Q: How does a nanobody grip a helical surface where charged and polar side chains, which are comfortable in water, lie among hydrophobic ones? That is the problem posed by this site on a DUF503 domain-containing protein from Anaerobium acetethylicum.

The target sequence is: MVTGTAKITMYAPWVHSLKEKRMIVKSVCAKVRNKFNVSISEVEEQDTHQSIVLGLACVTGDAAFADRVIDHVLNFIEEITEAEIVDVKRELL

The starting nanobody is: QVQLVESGGGLVQPGRSLRLSCAASGYTISKDPAAWYRQAPGKQRELVASILSKGRTSYADSVKGRFTISRDNGKNTVYLQMNSLKPEDTAVYYCNVDYPGYWGQGTQVTVSS

Computed backbone of the complex, before any changes:
Amino acid sequence: MVTGTAKITMYAPWVHSLKEKRMIVKSVCAKVRNKFNVSISEVEEQDTHQSIVLGLACVTGDAAFADRVIDHVLNFIEEITEAEIVDVKRELL
Amino acid sequence: QVQLVESGGGLVQPGRSLRLSCAASGYTISKDPAAWYRQAPGKQRELVASILSKGRTSYADSVKGRFTISRDNGKNTVYLQMNSLKPEDTAVYYCNVDYPGYWGQGTQVTVSS
């Protein structure tokens, strides 16, 4: 059993309210969950306007597959939002 | 019919360089992540490097600063430039695209004195 995790830090410089930020977070997380069999949610910086920190997890039988899932989720996030990914910390457990 | 053909492997001395290529046919790679994996005898296949469609790259700690992944969407090809090769880099190298993924047959890289 392999657990793939990623902490994804994003920056949205045009965002001027927590309401606007939370709409982006809700939209991104919903779209990711709809396309991939993963857990994803905002895990840090919930009270800041322009910083978004998402936690991502998947469970697989194969380390190579876990890596591919994480890369495809990251690729999809870059496709569906203008918020810039500025850091990714990933780990296979 | 999707085919991935890895090339550029060989036997080299430590400290030398190789450039691996992965040519894709029957599938357009431009919108998907691509990756290089390697598998040494008796070990599990491990991620070496990946590149996202918009160019974000990621590397295994053991190869950071020595290896560079890139792609040429016009040639439908993914590359791995491997510099400062070490005996520990000896493995069969595989490229992977798409999800759950298409895999090539692999190219052998051997680094030995």
């Amino acid at each position: 059993m392999v657990t793939g995790t990623a902490k994804i830090t994003m920056y949205a410089p045009w965002v001027h309210s927590l309401k606007e930020k939370r709409m982006i977070v809700k939209s991104v997380c919903a779209k990711v969950r709809n396309k991939f069999n993963v857990s994803i949610s905002e895990v840090e910086e919930q009270d800041t306007h322009q910083s978004i920190v998402l936690g991502l997890a998947c469970v697989t039988g194969d380390a190579a597959f876990a890596d591919r899932v994480i890369d495809h989720v990251l690729n999809f996030i870059e496709e569906i939002t203008e918020a810039e990914i500025v850091d990714v910390k990933r780990e296979l457990l | 019919q999707v085919q991935l053909v890895e090339s550029g492997g060989g036997l080299v001395q430590p400290g030398r360089s190789l450039r691996l290529s992965c040519a894709a046919s029957g599938y357009t790679i431009s919108k998907d992540p691509a990756a290089w994996y390697r598998q040494a005898p008796g070990k599990q296949r491990e991620l070496v490097a990946s590149i996202l469609s918009k160019g974000r790259t990621s590397y295994a700690d053991s190869v950071k600063g020595r290896f560079t992944i890139s792609r040429d969407n016009g040639k439908n090809t993914v590359y791995l430039q491997m510099n400062s090769l070490k005996p520990e880099d000896t493995a069969v190298y595989y490229c992977n695209v798409d999800y759950p993924g298409y895999w090539g047959q692999g190219t052998q890289v051997t680094v030995s004195s």

A: It has to cover nonpolar surface while giving any polar group it buries a new partner. All structures and binding effects described here come from computer prediction, not from experiments. Numbering runs sequentially along each chain rather than following an antibody scheme. Each trial is compared with the parent, the best design up to that point.

Q: The first trial combines Ser53Gly in CDR2 with Tyr99Gly in CDR3. Ser53 hydrogen-bonds to target Asn75 through both backbone and side chain, while Tyr99 lies against target Phe65, Val69 and His72. What happens?

A: The ranking hardly moves, and the parent stays. Gly53 keeps the backbone bond, Gly99 only grazes target Arg68 and His72, and binder Asn96 stops resting against Arg68. The contacts do not explain why losing a whole ring costs so little.

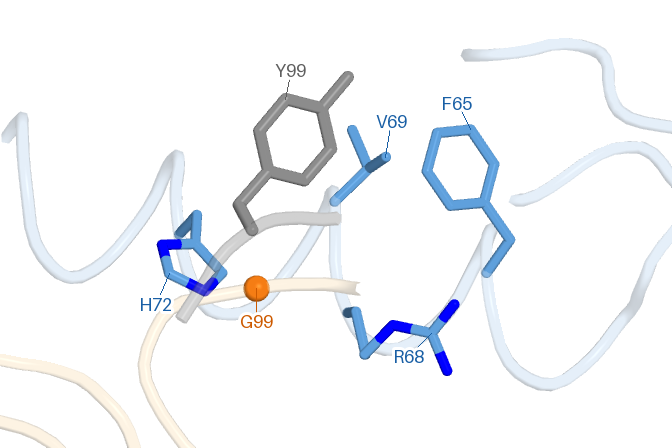
Tyr99Gly is shown with target Phe65, Arg68, Val69 and His72, with the old side chain gray, the new one orange and target residues blue, as in all the close-ups. Only one of the repeated predictions is pictured each time, with dashes for its possible hydrogen bonds; only those that persist from model to model count as bonds in the text.

Q: Leu52 in CDR2 nestles against target Asp71, Leu74 and Asn75. What does Leu52Lys do?

A: It ranks far worse. No reliable binding arrangement emerges, so there are no new contacts to read. Lysine probably brings a charge that is costly to bury beside target Leu74, even with an aspartate nearby.

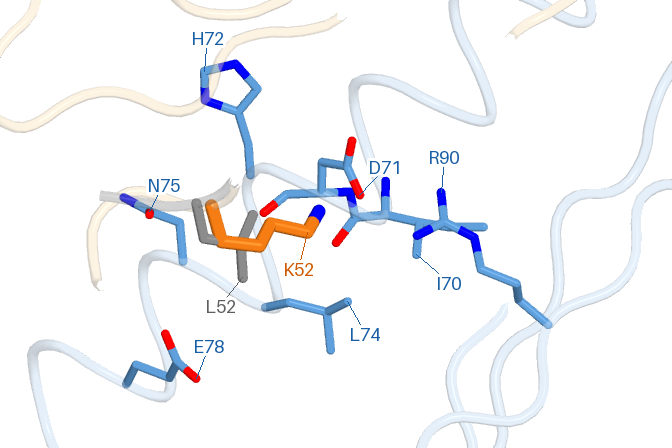
Leu52Lys, overlaid on the parent's pose, is shown with target Ile70, Asp71, His72, Leu74, Asn75, Glu78 and Arg90.

Q: Next come Lys31Thr in CDR1 and Arg56Trp in CDR2. The backbone of Lys31 bonds to target Asn75. Arg56 forms a salt bridge with target Glu78, and both touches Ile85 and bonds to its backbone.

A: Together they are expected to reduce affinity. Thr31 retains the backbone bond. Trp56 spreads along the target strand from Ile85 to Val88 but makes neither of arginine's polar links. Their loss is the likelier cause, though the two substitutions are not separated.

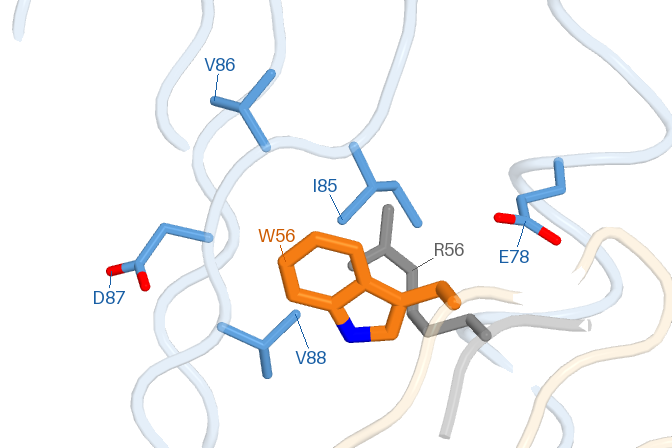
Arg56Trp is shown with target Glu78, Ile85, Val86, Asp87 and Val88.

Q: Asp98 in CDR3 makes a backbone hydrogen bond to target His72. How does reversing its charge with Asp98Arg fare?

A: It ranks level with the parent and is not adopted. Arg98 merely brushes His72, and the bond is gone. Neither side chain finds a firm partner, which suggests that charge matters little here.

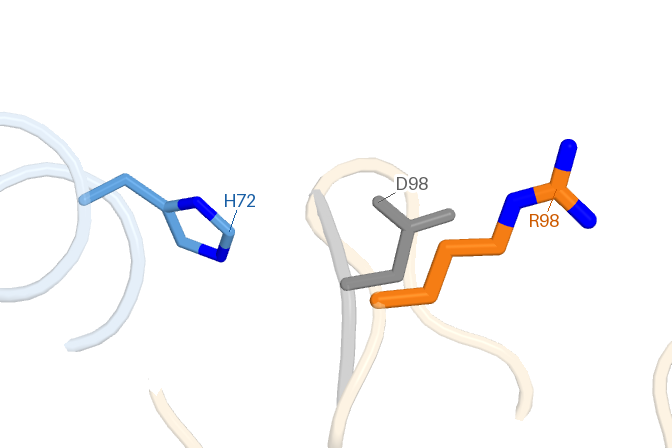
Asp98Arg is shown with target His72.

Q: What about Leu52His, replacing the leucine that meets target Asp71, Leu74 and Asn75?

A: Affinity is expected to fall sharply, and the prediction settles on no dependable pose. A flat, polar ring is presumably a poor stand-in for leucine's branched hydrocarbon. Histidine is mostly neutral, so charge may not be the only difficulty at this position.

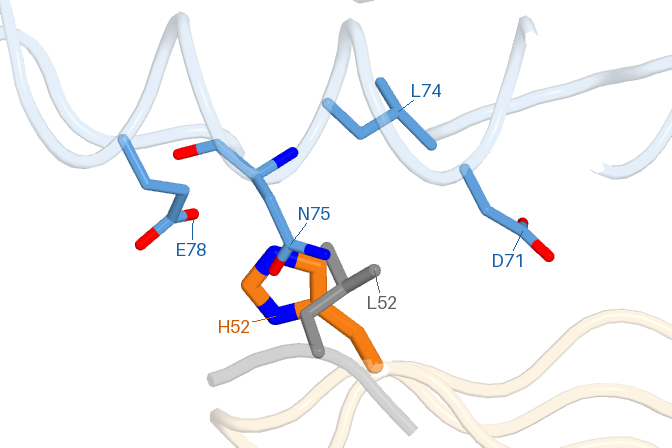
Leu52His is shown with target Asp71, Leu74, Asn75 and Glu78.

Q: Pro33 in CDR1 sits against target Asp71, His72 and Asn75. What follows from Pro33Ser?

A: This variant ranks far worse, and its placement on the target is uncertain. Serine may offer too little carbon surface to fill the space against the helix, and it also loosens the loop's backbone.

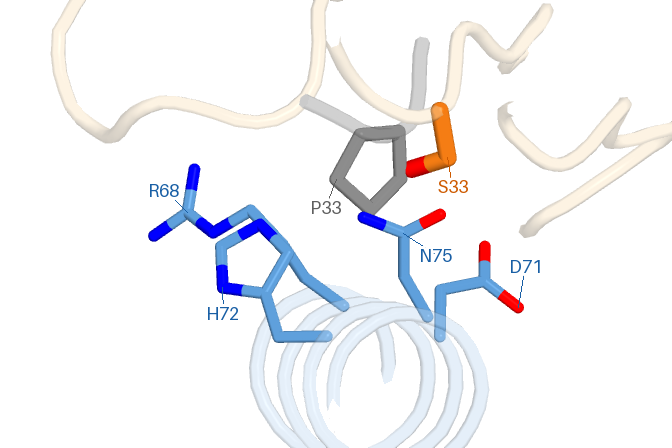
Pro33Ser is shown with target Arg68, Asp71, His72 and Asn75.

Q: Ser50 in CDR2 hydrogen-bonds to target Asp71. How does Ser50Gly compare?

A: It ranks worse. Gly50 has no lasting contact with the target, although framework Tyr37 gains one with target Asp67. A carboxylate partly covered by the binder needs hydrogen-bond donors, and the serine hydroxyl likely supplies one.

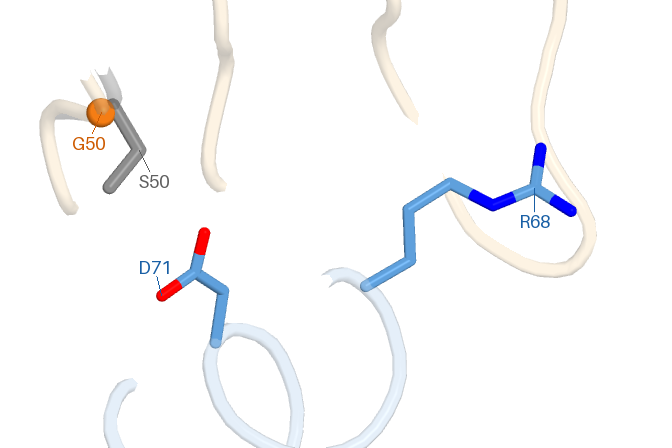
Ser50Gly is shown with target Arg68 and Asp71.

Q: Suppose Ser50Gly comes with Leu52Ala, altering both the serine bonded to target Asp71 and the leucine against Asp71, Leu74 and Asn75?

A: The pair is also expected to reduce affinity. Gly50 again lacks a partner, and Ala52 just skims target Asn75 and Glu78. Binder Tyr37 and Arg56 pick up contacts with target Asp67 and Leu74, respectively, but lose their bonds to the backbones of Ala64 and Ile85. The interface seems to shift around the gap. Since Ser50Gly ranks worse alone, alanine's share is unclear.

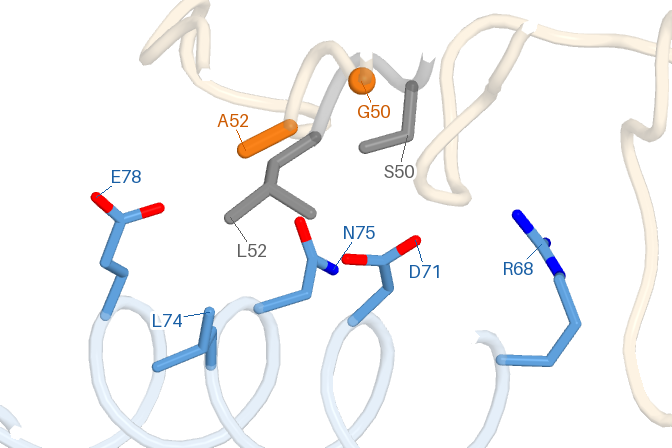
Leu52Ala and Ser50Gly are shown with target Arg68, Asp71, Leu74, Asn75 and Glu78.

Q: Lys31 reaches target Asn75 through its backbone. What is the effect of Lys31Arg?

A: Predicted affinity is essentially unchanged, so the starting design remains the parent. Arg31 makes the same bond, as threonine does. A contact made by the main chain plausibly accommodates various side chains.

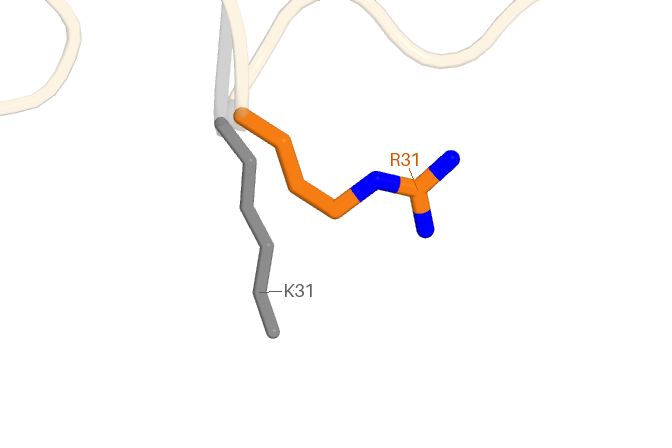
Lys31Arg is shown with no target residue near enough to draw.

Q: Now Leu52Lys is paired with Tyr99Trp. The leucine touches target Asp71, Leu74 and Asn75, and the tyrosine touches Phe65, Val69 and His72.

A: The combination ranks far worse and yields no trustworthy model of the complex. Leu52Lys does the same by itself, so this says little about tryptophan beyond its failure to compensate.

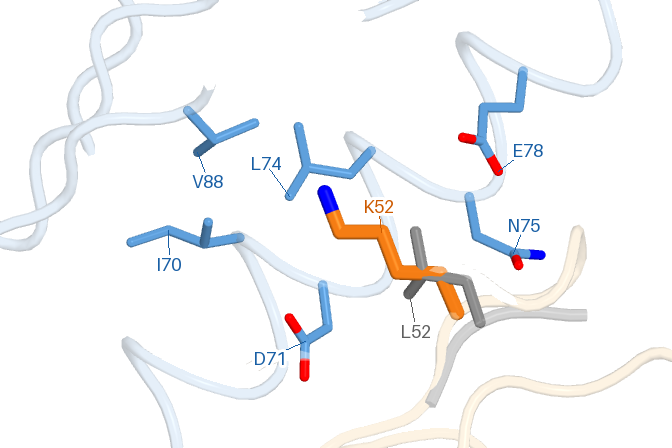
Leu52Lys, superimposed on the parent's pose, is shown with target Ile70, Asp71, Leu74, Asn75, Glu78 and Val88.

Q: And Pro33Gln with Tyr99Phe? The proline lies against target Asp71, His72 and Asn75, the tyrosine against Phe65, Val69 and His72.

A: This ranks better, and both substitutions enter the parent. Gln33 rests against Asp71 and His72 and hydrogen-bonds to Asp71, while Phe99 keeps tyrosine's neighbors. Binder Asp32 bonds to target Asn75 as Lys31 lets go of it. Binder Ser58 gains a bond to target Arg90, and Trp103 takes over from Asn96 in leaning on target Arg68. The added polar links may help, as may removing a hydroxyl near hydrophobic residues, but neither substitution can claim the gain alone.

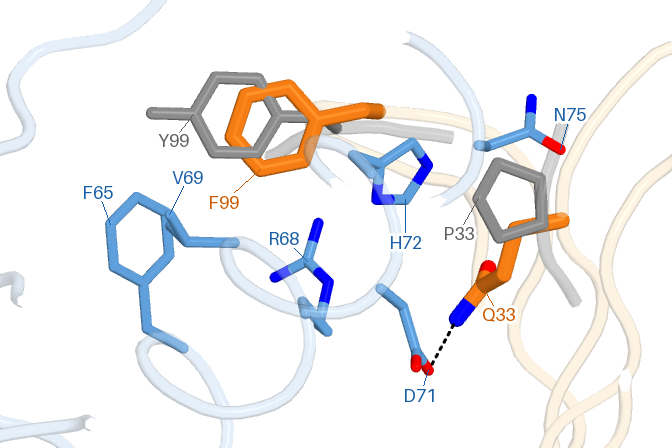
Pro33Gln and Tyr99Phe are shown with target Phe65, Arg68, Val69, Asp71, His72 and Asn75.

Q: From that parent, what do Gln33Thr and Phe99Gln do? Gln33 engages target Asp71 and His72, and Phe99 covers Phe65, Val69 and His72.

A: They are expected to reduce affinity greatly. Thr33 touches only target Asn75, and Gln99 scarcely reaches Arg68 and His72. Binder Asp32 and Asp98 lose their hydrogen bonds, and Trp103 leaves target Arg68. Weakening two loops' hold around His72 at once may be responsible. Glycine at 99 is tolerated alongside Ser53Gly in the starting design, so the missing ring is not a sufficient explanation.

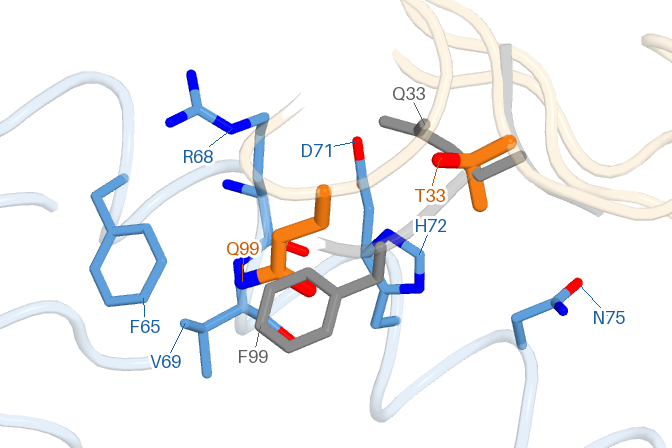
Phe99Gln and Gln33Thr are shown with target Phe65, Arg68, Val69, Asp71, His72 and Asn75.

Q: Ser58 in CDR2 now hydrogen-bonds to target Arg90. What comes of Ser58Phe?

A: It is expected to enhance affinity and is carried forward. Phe58 gives up the bond but settles against target Leu74, Val88 and Arg90. Binder Gln33 adds a bond to target His72, and Lys54 lies against target Glu78. The ring probably shields a hydrophobic patch between helix and strand that serine is too small to cover.

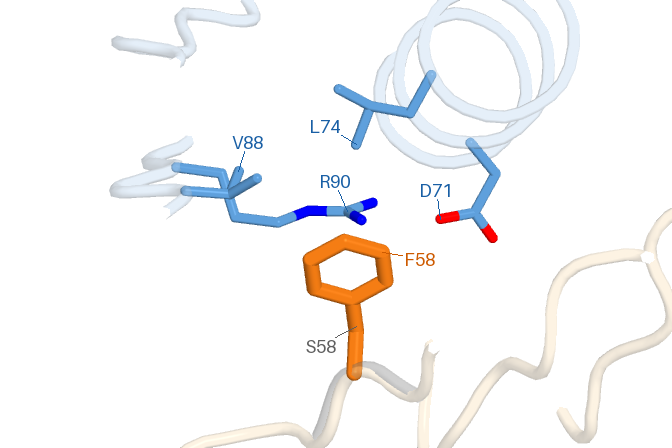
Ser58Phe is shown with target Asp71, Leu74, Val88 and Arg90.

Q: Consider Gln33Leu with Leu52Ser. The glutamine touches and bonds to target Asp71 and His72, and the leucine contacts Asp71, Leu74 and Asn75.

A: The result ranks worse, and the parent is retained. Leu33 fits against Asp71, His72 and Asn75, while Ser52 trades leucine's contacts for a bond to target Glu78. Binder Phe58 loses target Leu74 and Val88, and Arg56 loses its bond to the backbone of target Ile85. This hints that Leu52 supports its CDR2 neighbors, although Gln33Leu may contribute too.

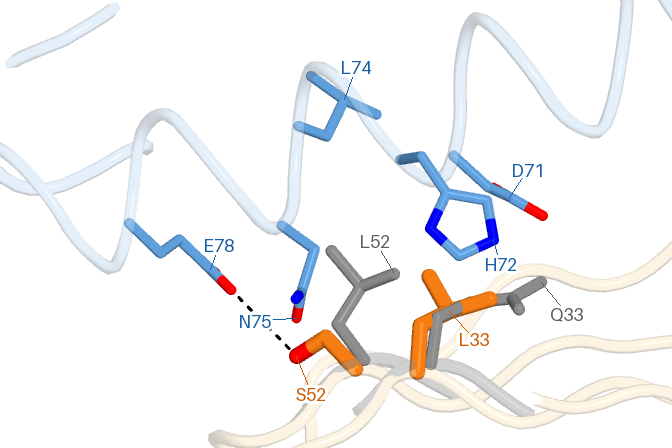
Gln33Leu and Leu52Ser are shown with target Asp71, His72, Leu74, Asn75 and Glu78.

Q: Arg56 bridges target Glu78 and Ile85. How does Arg56Asn turn out?

A: It ranks far worse. Asn56 hydrogen-bonds to Glu78, but the salt bridge and all contact with Ile85 disappear. As the tryptophan variant also suggests, this position seems to need length and positive charge to engage helix and strand together.

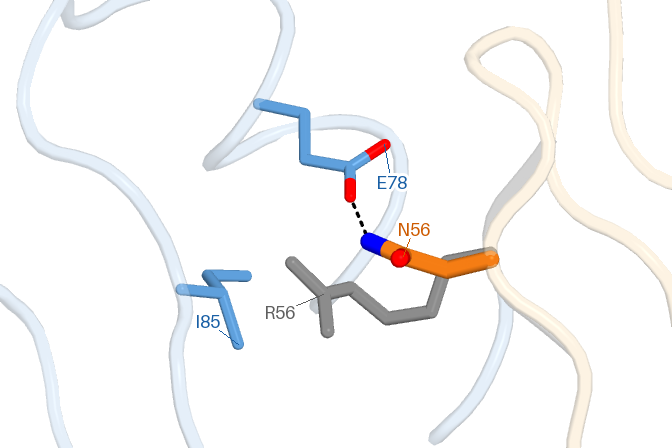
Arg56Asn is shown with target Glu78 and Ile85.

Q: Gln33 rests on target Asp71 and His72 and bonds to both. What does Gln33Val do?

A: It ranks better and becomes the parent. Val33 makes neither bond but fits against Asp71, His72 and Asn75, and binder Asn96 bonds to target Arg68. A compact hydrocarbon may seat against the helix more cheaply than a flexible amide that must shed water. Polar residues have carbon surfaces too, so their partners need not be polar.

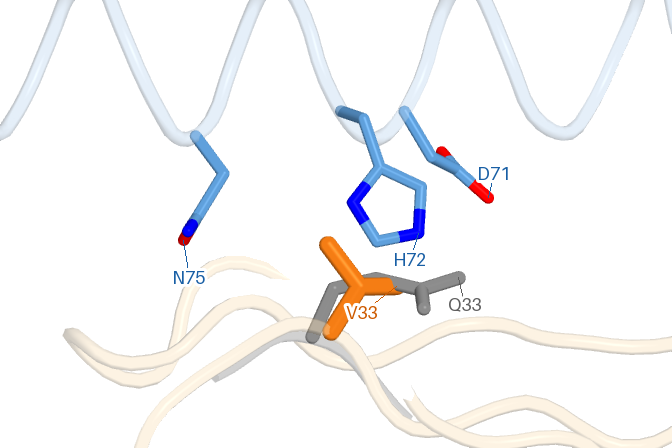
Gln33Val is shown with target Asp71, His72 and Asn75.

Q: Which design is best overall?

A: The Gln33Val variant, which differs from the start by Pro33Val, Ser58Phe and Tyr99Phe. It ranks far better than the starting nanobody, and its interface is predicted with confidence.

Its sequence is: QVQLVESGGGLVQPGRSLRLSCAASGYTISKDVAAWYRQAPGKQRELVASILSKGRTFYADSVKGRFTISRDNGKNTVYLQMNSLKPEDTAVYYCNVDFPGYWGQGTQVTVSS

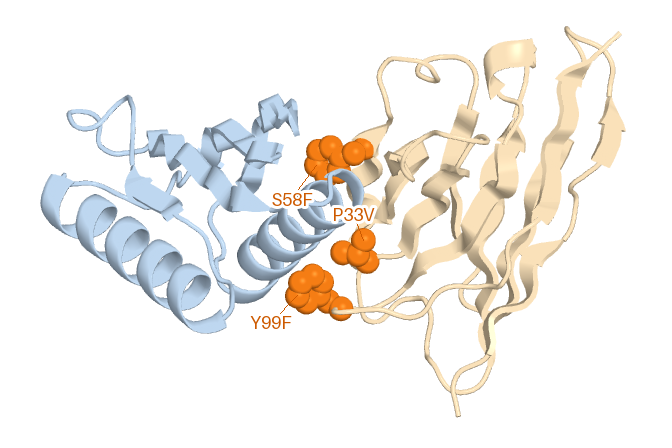
The whole final complex is shown with the target pale blue, the binder pale orange and the side chains that differ from the start as orange spheres.

Q: What does this target want from a binder?

A: The predictions favor nonpolar side chains against the helix, supported by well-placed polar links. On the binder, compact Val33 meets target Asp71, His72 and Asn75, while Leu52 and aromatic Phe58 share target Leu74. Ser50 offers a hydroxyl to target Asp71, and long, positive Arg56 spans target Glu78 and Ile85. Phe99 covers target Phe36, Phe65, Val69 and His72, though the need for its ring is less certain. Framework Tyr37, Leu47 and Trp103 contact the target around Ala64, Asp67 and Arg68 but are never varied.

Binder positions 31 and 98 tolerate arginine without gain. The predictions disfavor serine at 33, glycine at 50, lysine or histidine at 52, and giving up the arginine at 56.